# Substitutions in a minibinder against a GntR-family regulator

The target is a GntR-family DNA-binding transcriptional regulator from Alphaproteobacteria.

Target sequence: MSGTKLMHDGHDETSDTVGEQAFRRIRSDIISGELKPGQKLKLERLKSQYGVSVSTLREILNRLTTEDLVIAEGQRGFEVSPASVDNLREVGDLRLVLENHALALSFASGDLDWEADVVAAHHKLSSIERALLAGDKNRTFEWIKYDFAFHHSLIAACGSKSLLAIHQSIFDRFMRYHLLAASFRGDGVSHDHRELFDFALARDVAGAQAKLAAHIHAGIDHILSTGKL

Starting binder sequence: SAARRFTLRVLYRLLDRFFGMTRDLFNKIVAAADEKVPSGDADAVFNAVFRVLRRDGKPLGINKDDSRKLARAVVRIGFDIFEAEQ

In silico complex, binder last:
Amino acid sequence: MSGTKLMHDGHDETSDTVGEQAFRRIRSDIISGELKPGQKLKLERLKSQYGVSVSTLREILNRLTTEDLVIAEGQRGFEVSPASVDNLREVGDLRLVLENHALALSFASGDLDWEADVVAAHHKLSSIERALLAGDKNRTFEWIKYDFAFHHSLIAACGSKSLLAIHQSIFDRFMRYHLLAASFRGDGVSHDHRELFDFALARDVAGAQAKLAAHIHAGIDHILSTGKL
Amino acid sequence: SAARRFTLRVLYRLLDRFFGMTRDLFNKIVAAADEKVPSGDADAVFNAVFRVLRRDGKPLGINKDDSRKLARAVVRIGFDIFEAEQ
């Protein structure tokens, strides 16, 4: 019964079908690395593990190919998308392009409710980062969740549902690398988030865009430095 | 906690900028929210803050529609603060 909750899915789980619950569990297991990069996805084993029919699994895995989380090998079956340095850089570049554009729109349109959401998201993130800096290793999953929530809050007033949906997929694919590498940069990332927070409340688009670029590039560099890709 | 104190200072400045705020009214708003947040009931928090605003916000010129907006903002920030700490 208990499935792994998706890290940054605000979906109401109480109304979900068995198939939607399985989709979120499988997707979360790929992003967390429980289903490992390059792992072959054998439908009979997944049927037992996730409690859904083979036809439901094929539909789920085909949906996941659209996010590049699964590779379909034609008649050879399905495989979890492999990790690579090139793909990390590609996904990081896409993240930056989307967020730079969305920051400008969001800072121009955001109202009191938007500012309140940014404040709340930053508070949660800063609390987890303080725990990690103090040596509480059990907070890494929560950090990923609140890191997404914070960056999402900055762009939430951009006025484009399509952009936000694409951004969520790109961000999850980027965070997969953080989880694979067990990457947390320490004080530097917390400082970046505070500066982004200050730029958001000041509506300083240029400052936020410059900080975001440095922030994403530092994240990529740290992931690569772990040697775990 | 230091994170809570920082966030409350930011909330005070934000609410003062949008509506005008005294420290006394802000302290009453925070106390009302704190009393109800452990219940996990966002409507209870909203109603408690709204009642404070209708009683004590009117002399500051905070009308009924602004009281709703302000109470909603407090629920968004205050509720999320306690949710993260559970």

The structures and binding effects described here all come from computation, not from measurement.

## 1. F18R

Would F18R leave the binder binding the target any differently from the starting design? Yes, it is predicted to bind far more strongly. In helix 1 of the binder, Phe18 rests against the target's Leu112. Arg18 keeps that contact and adds a salt bridge to target Glu115, which a phenyl ring cannot make. The new charge pair probably outweighs both the nearby positive charge of target Arg203 and the loss of binder Leu14's packing against Leu112. This variant becomes the running best.

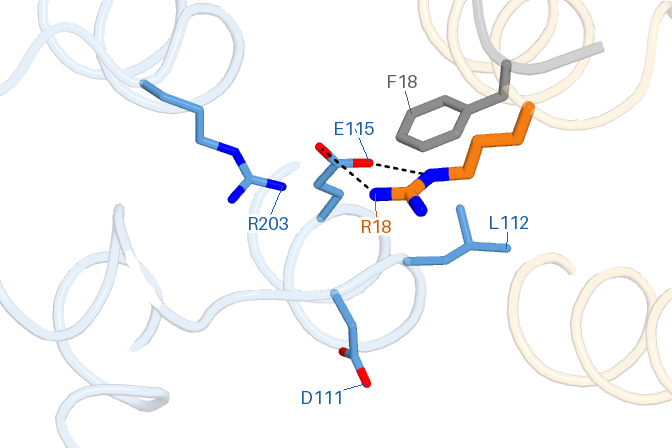
F18R beside target Asp111, Leu112, Glu115 and Arg203, with the old side chain in gray, the new one in orange and target residues in blue. Dashes in these pictures mark polar contacts in a single prediction; the description keeps to bonds found in a majority of the models.

## 2. G40E

How does the G40E variant stack up against the running best on binding? It is predicted to fall behind. Position 40 lies in a binder loop, where neither glycine nor glutamate makes lasting contact with the target, so the contacts do not explain the result. The loop may need glycine's backbone freedom. Gly40 stays.

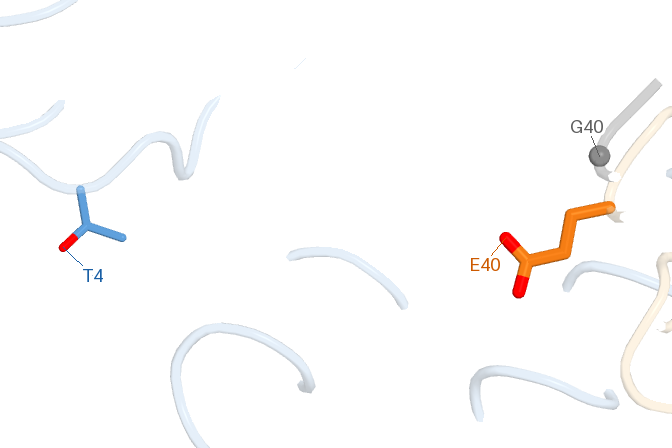
G40E, shown with target Thr4.

## 3. R17N

Is binding to the target preserved in the R17N variant? No, predicted binding is greatly reduced. Arg17, in the binder's helix 1, forms a salt bridge with target Glu115, whereas the variant cannot be placed reliably on the target. Asparagine is short and neutral, so loss of that bridge is a likely cause. Arg17 is retained.

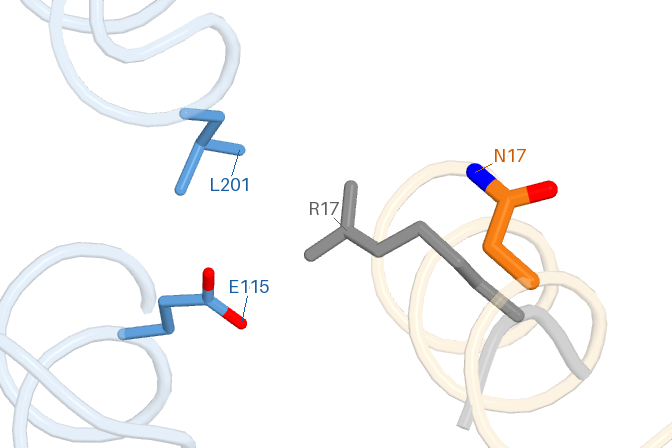
R17N, shown with target Glu115 and Leu201.

## 4. L14V

Would L14V make the binder bind any differently from the running best? Yes, it is expected to bind far more weakly. The binder's Leu14, in helix 1, lies against target Glu115, while Val14 only grazes that residue and target Leu112. Valine is still hydrophobic, but it seems too short to fill the space, and its branching near the backbone is less suited to a helix. Leu14 stays.

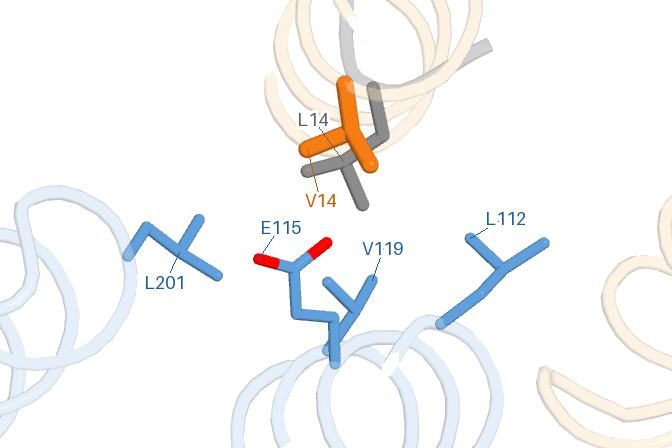
L14V, shown with target Leu112, Glu115, Val119 and Leu201.

## 5. T7K

How does the T7K variant compare with the running best on binding? It is far behind in the predictions. Thr7, in the binder's helix 1, both nestles against target His123 and hydrogen-bonds to it. With Lys7, no dependable bound arrangement emerges. A long, charged side chain probably cannot reproduce the close fit of a small one bearing a hydroxyl. The substitution is dropped.

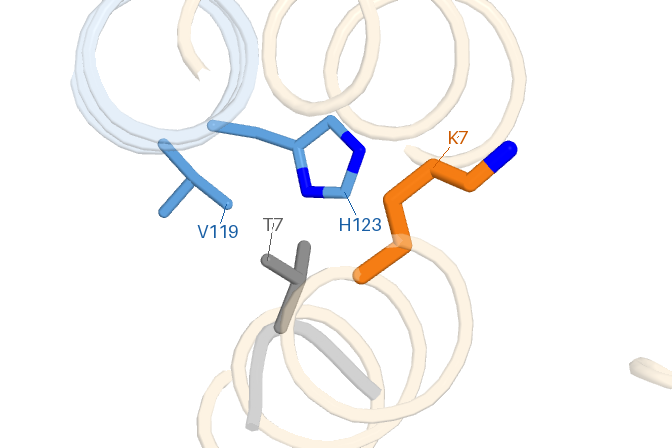
T7K laid onto the earlier design's pose, with target Val119 and His123.

## 6. R72E

Is binding preserved in the R72E variant? No, computed binding drops sharply. Arg72, in the binder's helix 4, touches target Asp113 and forms a salt bridge with it, while the variant's position on the target is uncertain. Glutamate would replace attraction with repulsion, which this particular design may have too little support elsewhere to absorb. Arg72 is kept.

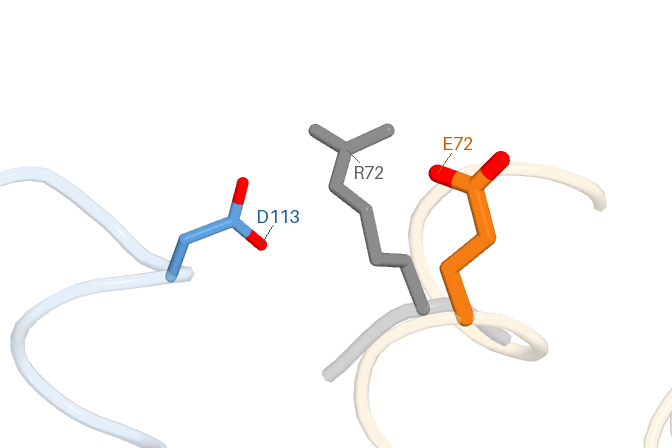
R72E, shown with target Asp113.

## 7. R76K/F79M

Would R76K/F79M change binding relative to the running best? Yes, it is predicted to strengthen it. Both positions are in the binder's helix 4. Like the arginine it replaces, Lys76 lies against target Asp113 and Ala116 and forms a salt bridge with target Asp117, but it also packs against Asp117. Elsewhere, binder Val10 gains contact with target Val119.

Neither Phe79 nor Met79 engages the target consistently. The contacts suggest that lysine fits this acidic patch better, but the effects of the two substitutions cannot be separated. Both pass into the new running best.

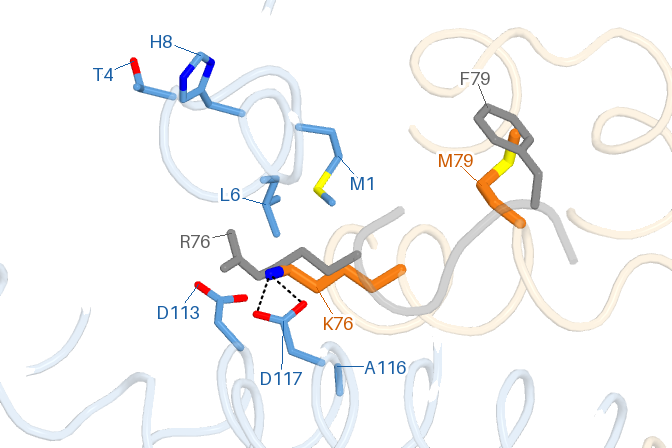
R76K/F79M, shown with target residues including Asp113, Ala116 and Asp117.

## 8. R72P/A73L

How does the R72P/A73L variant stack up against the running best? Predicted binding is roughly level. In the binder's helix 4, Pro72 gives up arginine's packing and salt bridge with target Asp113. Next door, Leu73 reaches target Leu112, Asp113 and Ala116, where alanine meets only Leu112. Binder Lys76 loses its packing against Asp113 and Ala116, and binder Val10 loses target Val119.

Gains and losses may cancel, or neither substitution may matter much, despite proline's tendency to disturb helices. Neither is carried forward.

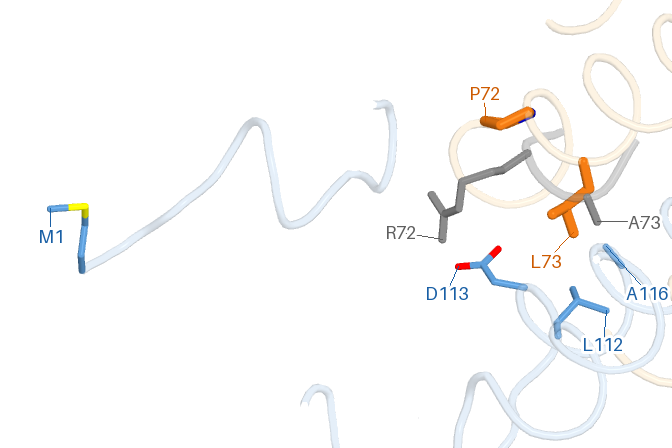
R72P/A73L, shown with target Met1, Leu112, Asp113 and Ala116.

## 9. R18L/K76E

Does the R18L/K76E variant preserve binding? No, it is predicted to bind much more weakly. In the running best, Arg18 in helix 1 pairs with target Glu115, and Lys76 in helix 4 pairs with target Asp117. The variant removes the first positive charge and reverses the second, and it yields no trustworthy model of the complex. A poorer match to the acidic surface is the likely reason, though the share of each substitution is unknown. Arg18 and Lys76 stay.

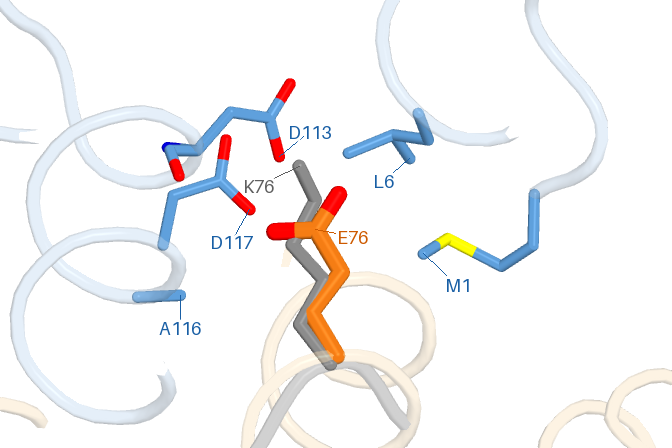
K76E in the variant laid onto the earlier design's pose, with target residues including Asp113, Ala116 and Asp117.

## 10. D80A

Would D80A leave the binder binding any differently from the running best? Yes, modelled binding is far stronger. Asp80, in the binder's helix 4, touches target Lys124 and forms a salt bridge with it. Ala80 forfeits the bridge but sits against both Ala120 and Lys124 of the target. Binder Thr7 gains packing with target His123, and binder Lys76 trades packing against target Asp113 for a hydrogen bond to its backbone. Binder Arg17 also comes near the like charge of target Arg203.

A small nonpolar side chain plausibly lets the helices seat better and avoids the cost of stripping water from a carboxylate, a cost that a salt bridge does not always repay. This variant becomes the running best.

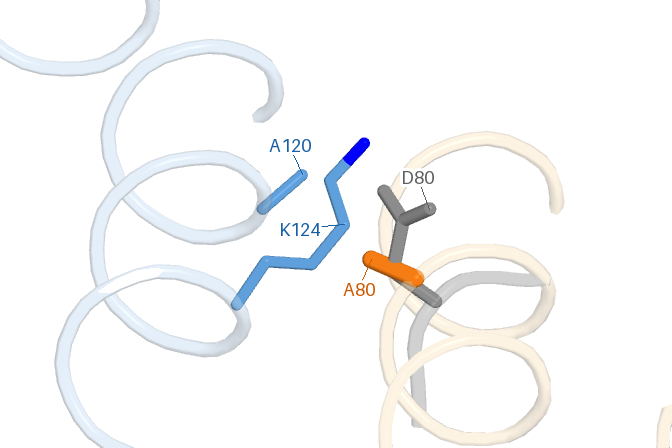
D80A, shown with target Ala120 and Lys124.

## 11. R72K

Where does the R72K variant stand against the running best? It is about level in predicted binding. In the binder's helix 4, lysine forms a salt bridge to target Asp113 just as arginine does, which fits the similar result. Binder Val10 loses contact with target Val119 at no evident cost. The running best is unchanged.

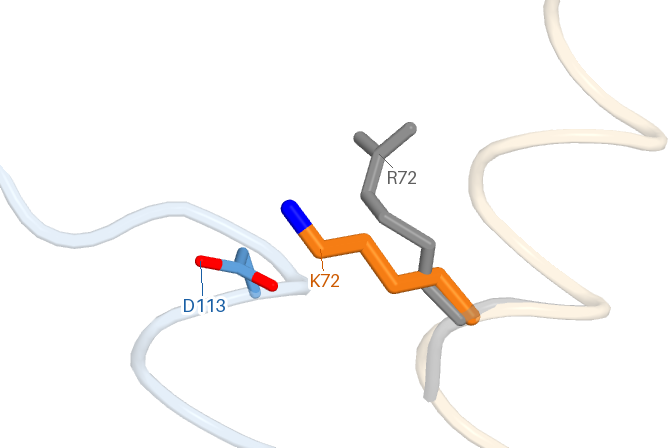
R72K, shown with target Asp113.

## 12. A73F/A84Q

Is binding preserved in the A73F/A84Q variant? No, it is predicted to be reduced. Both substitutions enlarge alanines in the binder's helix 4. Phe73 keeps the contact with target Leu112 and extends to Glu115 and Ala116. Where Ala84 only brushes target His123 and Ser127, Gln84 presses against both and against Lys124, and it hydrogen-bonds to target Tyr146.

However, binder Leu14 and Ile77 lose their packing against target Glu115 and Ala116, respectively, and binder Lys76 loses a salt bridge to target Asp113. The added bulk may displace contacts worth more than those it creates, although neither substitution can be blamed individually. Both are dropped.

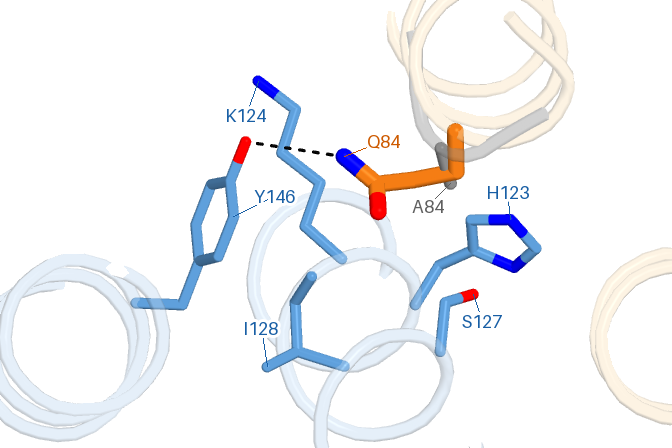
A84Q, shown with target His123, Lys124, Ser127, Ile128 and Tyr146.

## 13. I81V

Would I81V alter binding relative to the running best? No, essentially no difference is predicted. At position 81 in the binder's helix 4, isoleucine and valine both rest against target His123, so isoleucine's extra carbon appears to add little. The running best keeps Ile81.

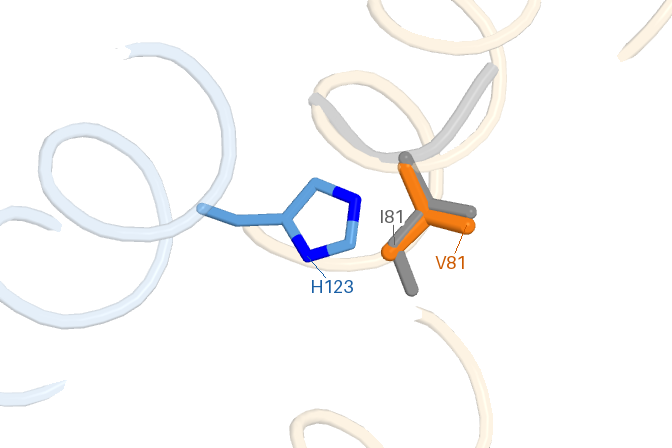
I81V, shown with target His123.

## 14. R72E

How does R72E stack up when made in the present running best? Predicted binding is roughly level. In the binder's helix 4, the salt bridge from Arg72 to target Asp113 gives way to two neighboring negative charges. Binder Val10 loses target Val119, while binder Arg17 loses its bridge to target Glu115 but also leaves the vicinity of target Arg203.

The same substitution is very costly in variant 6, before the binder acquires R76K/F79M and D80A. Those changes may anchor helix 4 well enough to make the charge at position 72 dispensable. Arg72 stays.

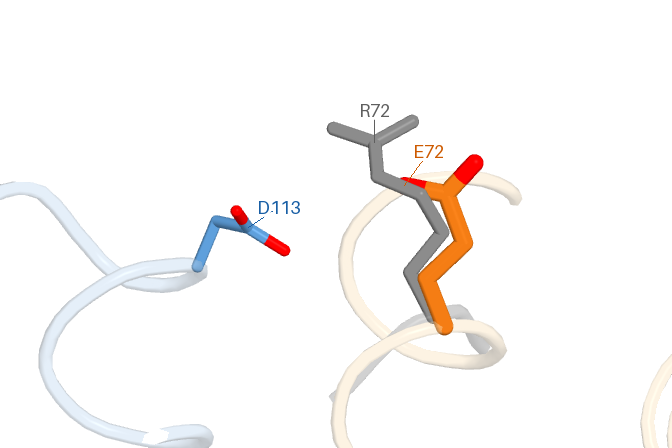
R72E, shown with target Asp113.

## 15. L70I

Is binding to the target preserved in the L70I variant? Yes, it is essentially preserved in the predictions. Both leucine and isoleucine at this position in the binder's helix 4 merely skim target Leu112, so there is probably little for the change in shape to disturb. Leu70 is retained.

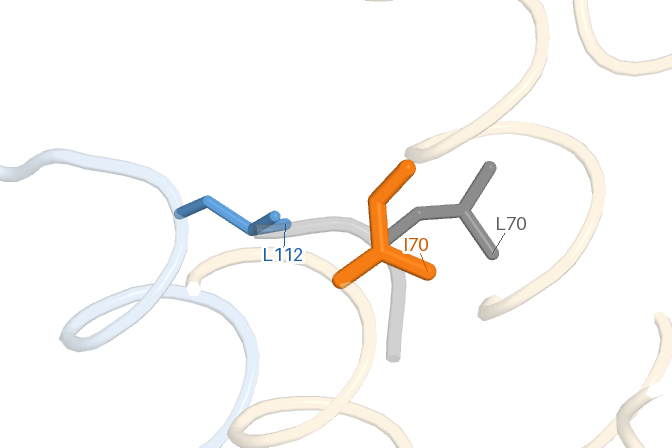
L70I, shown with target Leu112.

## 16. K69T/R72Q

Would K69T/R72Q leave the binder binding any differently from the running best? No, computed binding is about the same. In the binder's helix 4, Lys69 makes only glancing contact with target Leu112 and Asp113, whereas Thr69 settles against Leu112. Binder Gln72 scarcely reaches Asp113 and lacks arginine's salt bridge to it. Binder Lys76 also loses its bridge to Asp113, and binder Arg17 is no longer close to target Arg203.

New packing may offset the lost bridges, or those bridges may contribute little in this design. Neither substitution is kept.

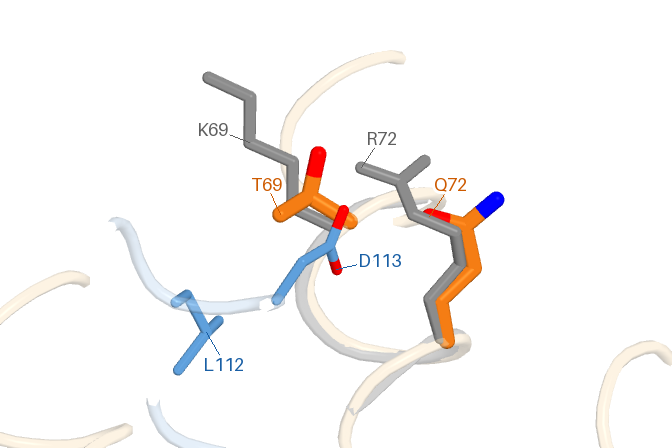
K69T/R72Q, shown with target Leu112 and Asp113.

## The best design and what the target favors

The best design overall is variant 10, which carries F18R/R76K/F79M/D80A. It is predicted to bind far more strongly than the starting design, and its interface is modelled with confidence.

Final binder sequence: SAARRFTLRVLYRLLDRRFGMTRDLFNKIVAAADEKVPSGDADAVFNAVFRVLRRDGKPLGINKDDSRKLARAVVKIGMAIFEAEQ

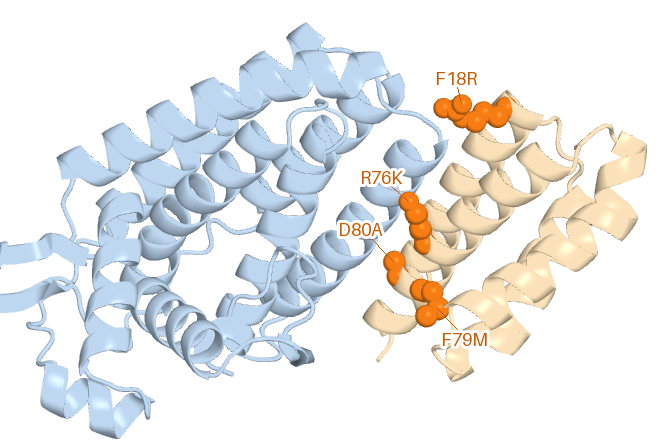
The whole final complex, with the target in pale blue, the binder in pale orange and the side chains that differ from the start as orange spheres.

The predictions favor a binder that uses helices 1 and 4 to meet the target's acidic residues with positive charges while fitting closely against the nonpolar surface beside them.

On binder helix 1, they favor arginines at positions 17 and 18 for target Glu115, leucine's reach at 14, and a small hydrogen-bonding threonine at 7 for target His123. Binder Phe6, Val10 and Phe19 supply further packing around target Phe197, Val119 and Leu112, though no variant tests them.

On binder helix 4, they favor a positive side chain at 76 for target Asp113 and Asp117, here a lysine introduced together with Met79, and a small nonpolar one at 80 against target Ala120 and Lys124. Either isoleucine or valine serves at 81. Binder Ile77 covers target Ala116 and Val119, and binder Glu83 pairs with target Lys124 and Tyr146, but both are untested. Once the rest of this helix is in place, position 72 tolerates either charge.

The predictions argue against shortening binder residues 14 and 17, placing lysine at 7 or aspartate at 80, and exchanging the loop's Gly40 for glutamate. They also disfavor removing the positive charges at 18 and 76 together, and enlarging 73 and 84 together, even though the larger side chains touch more of the target.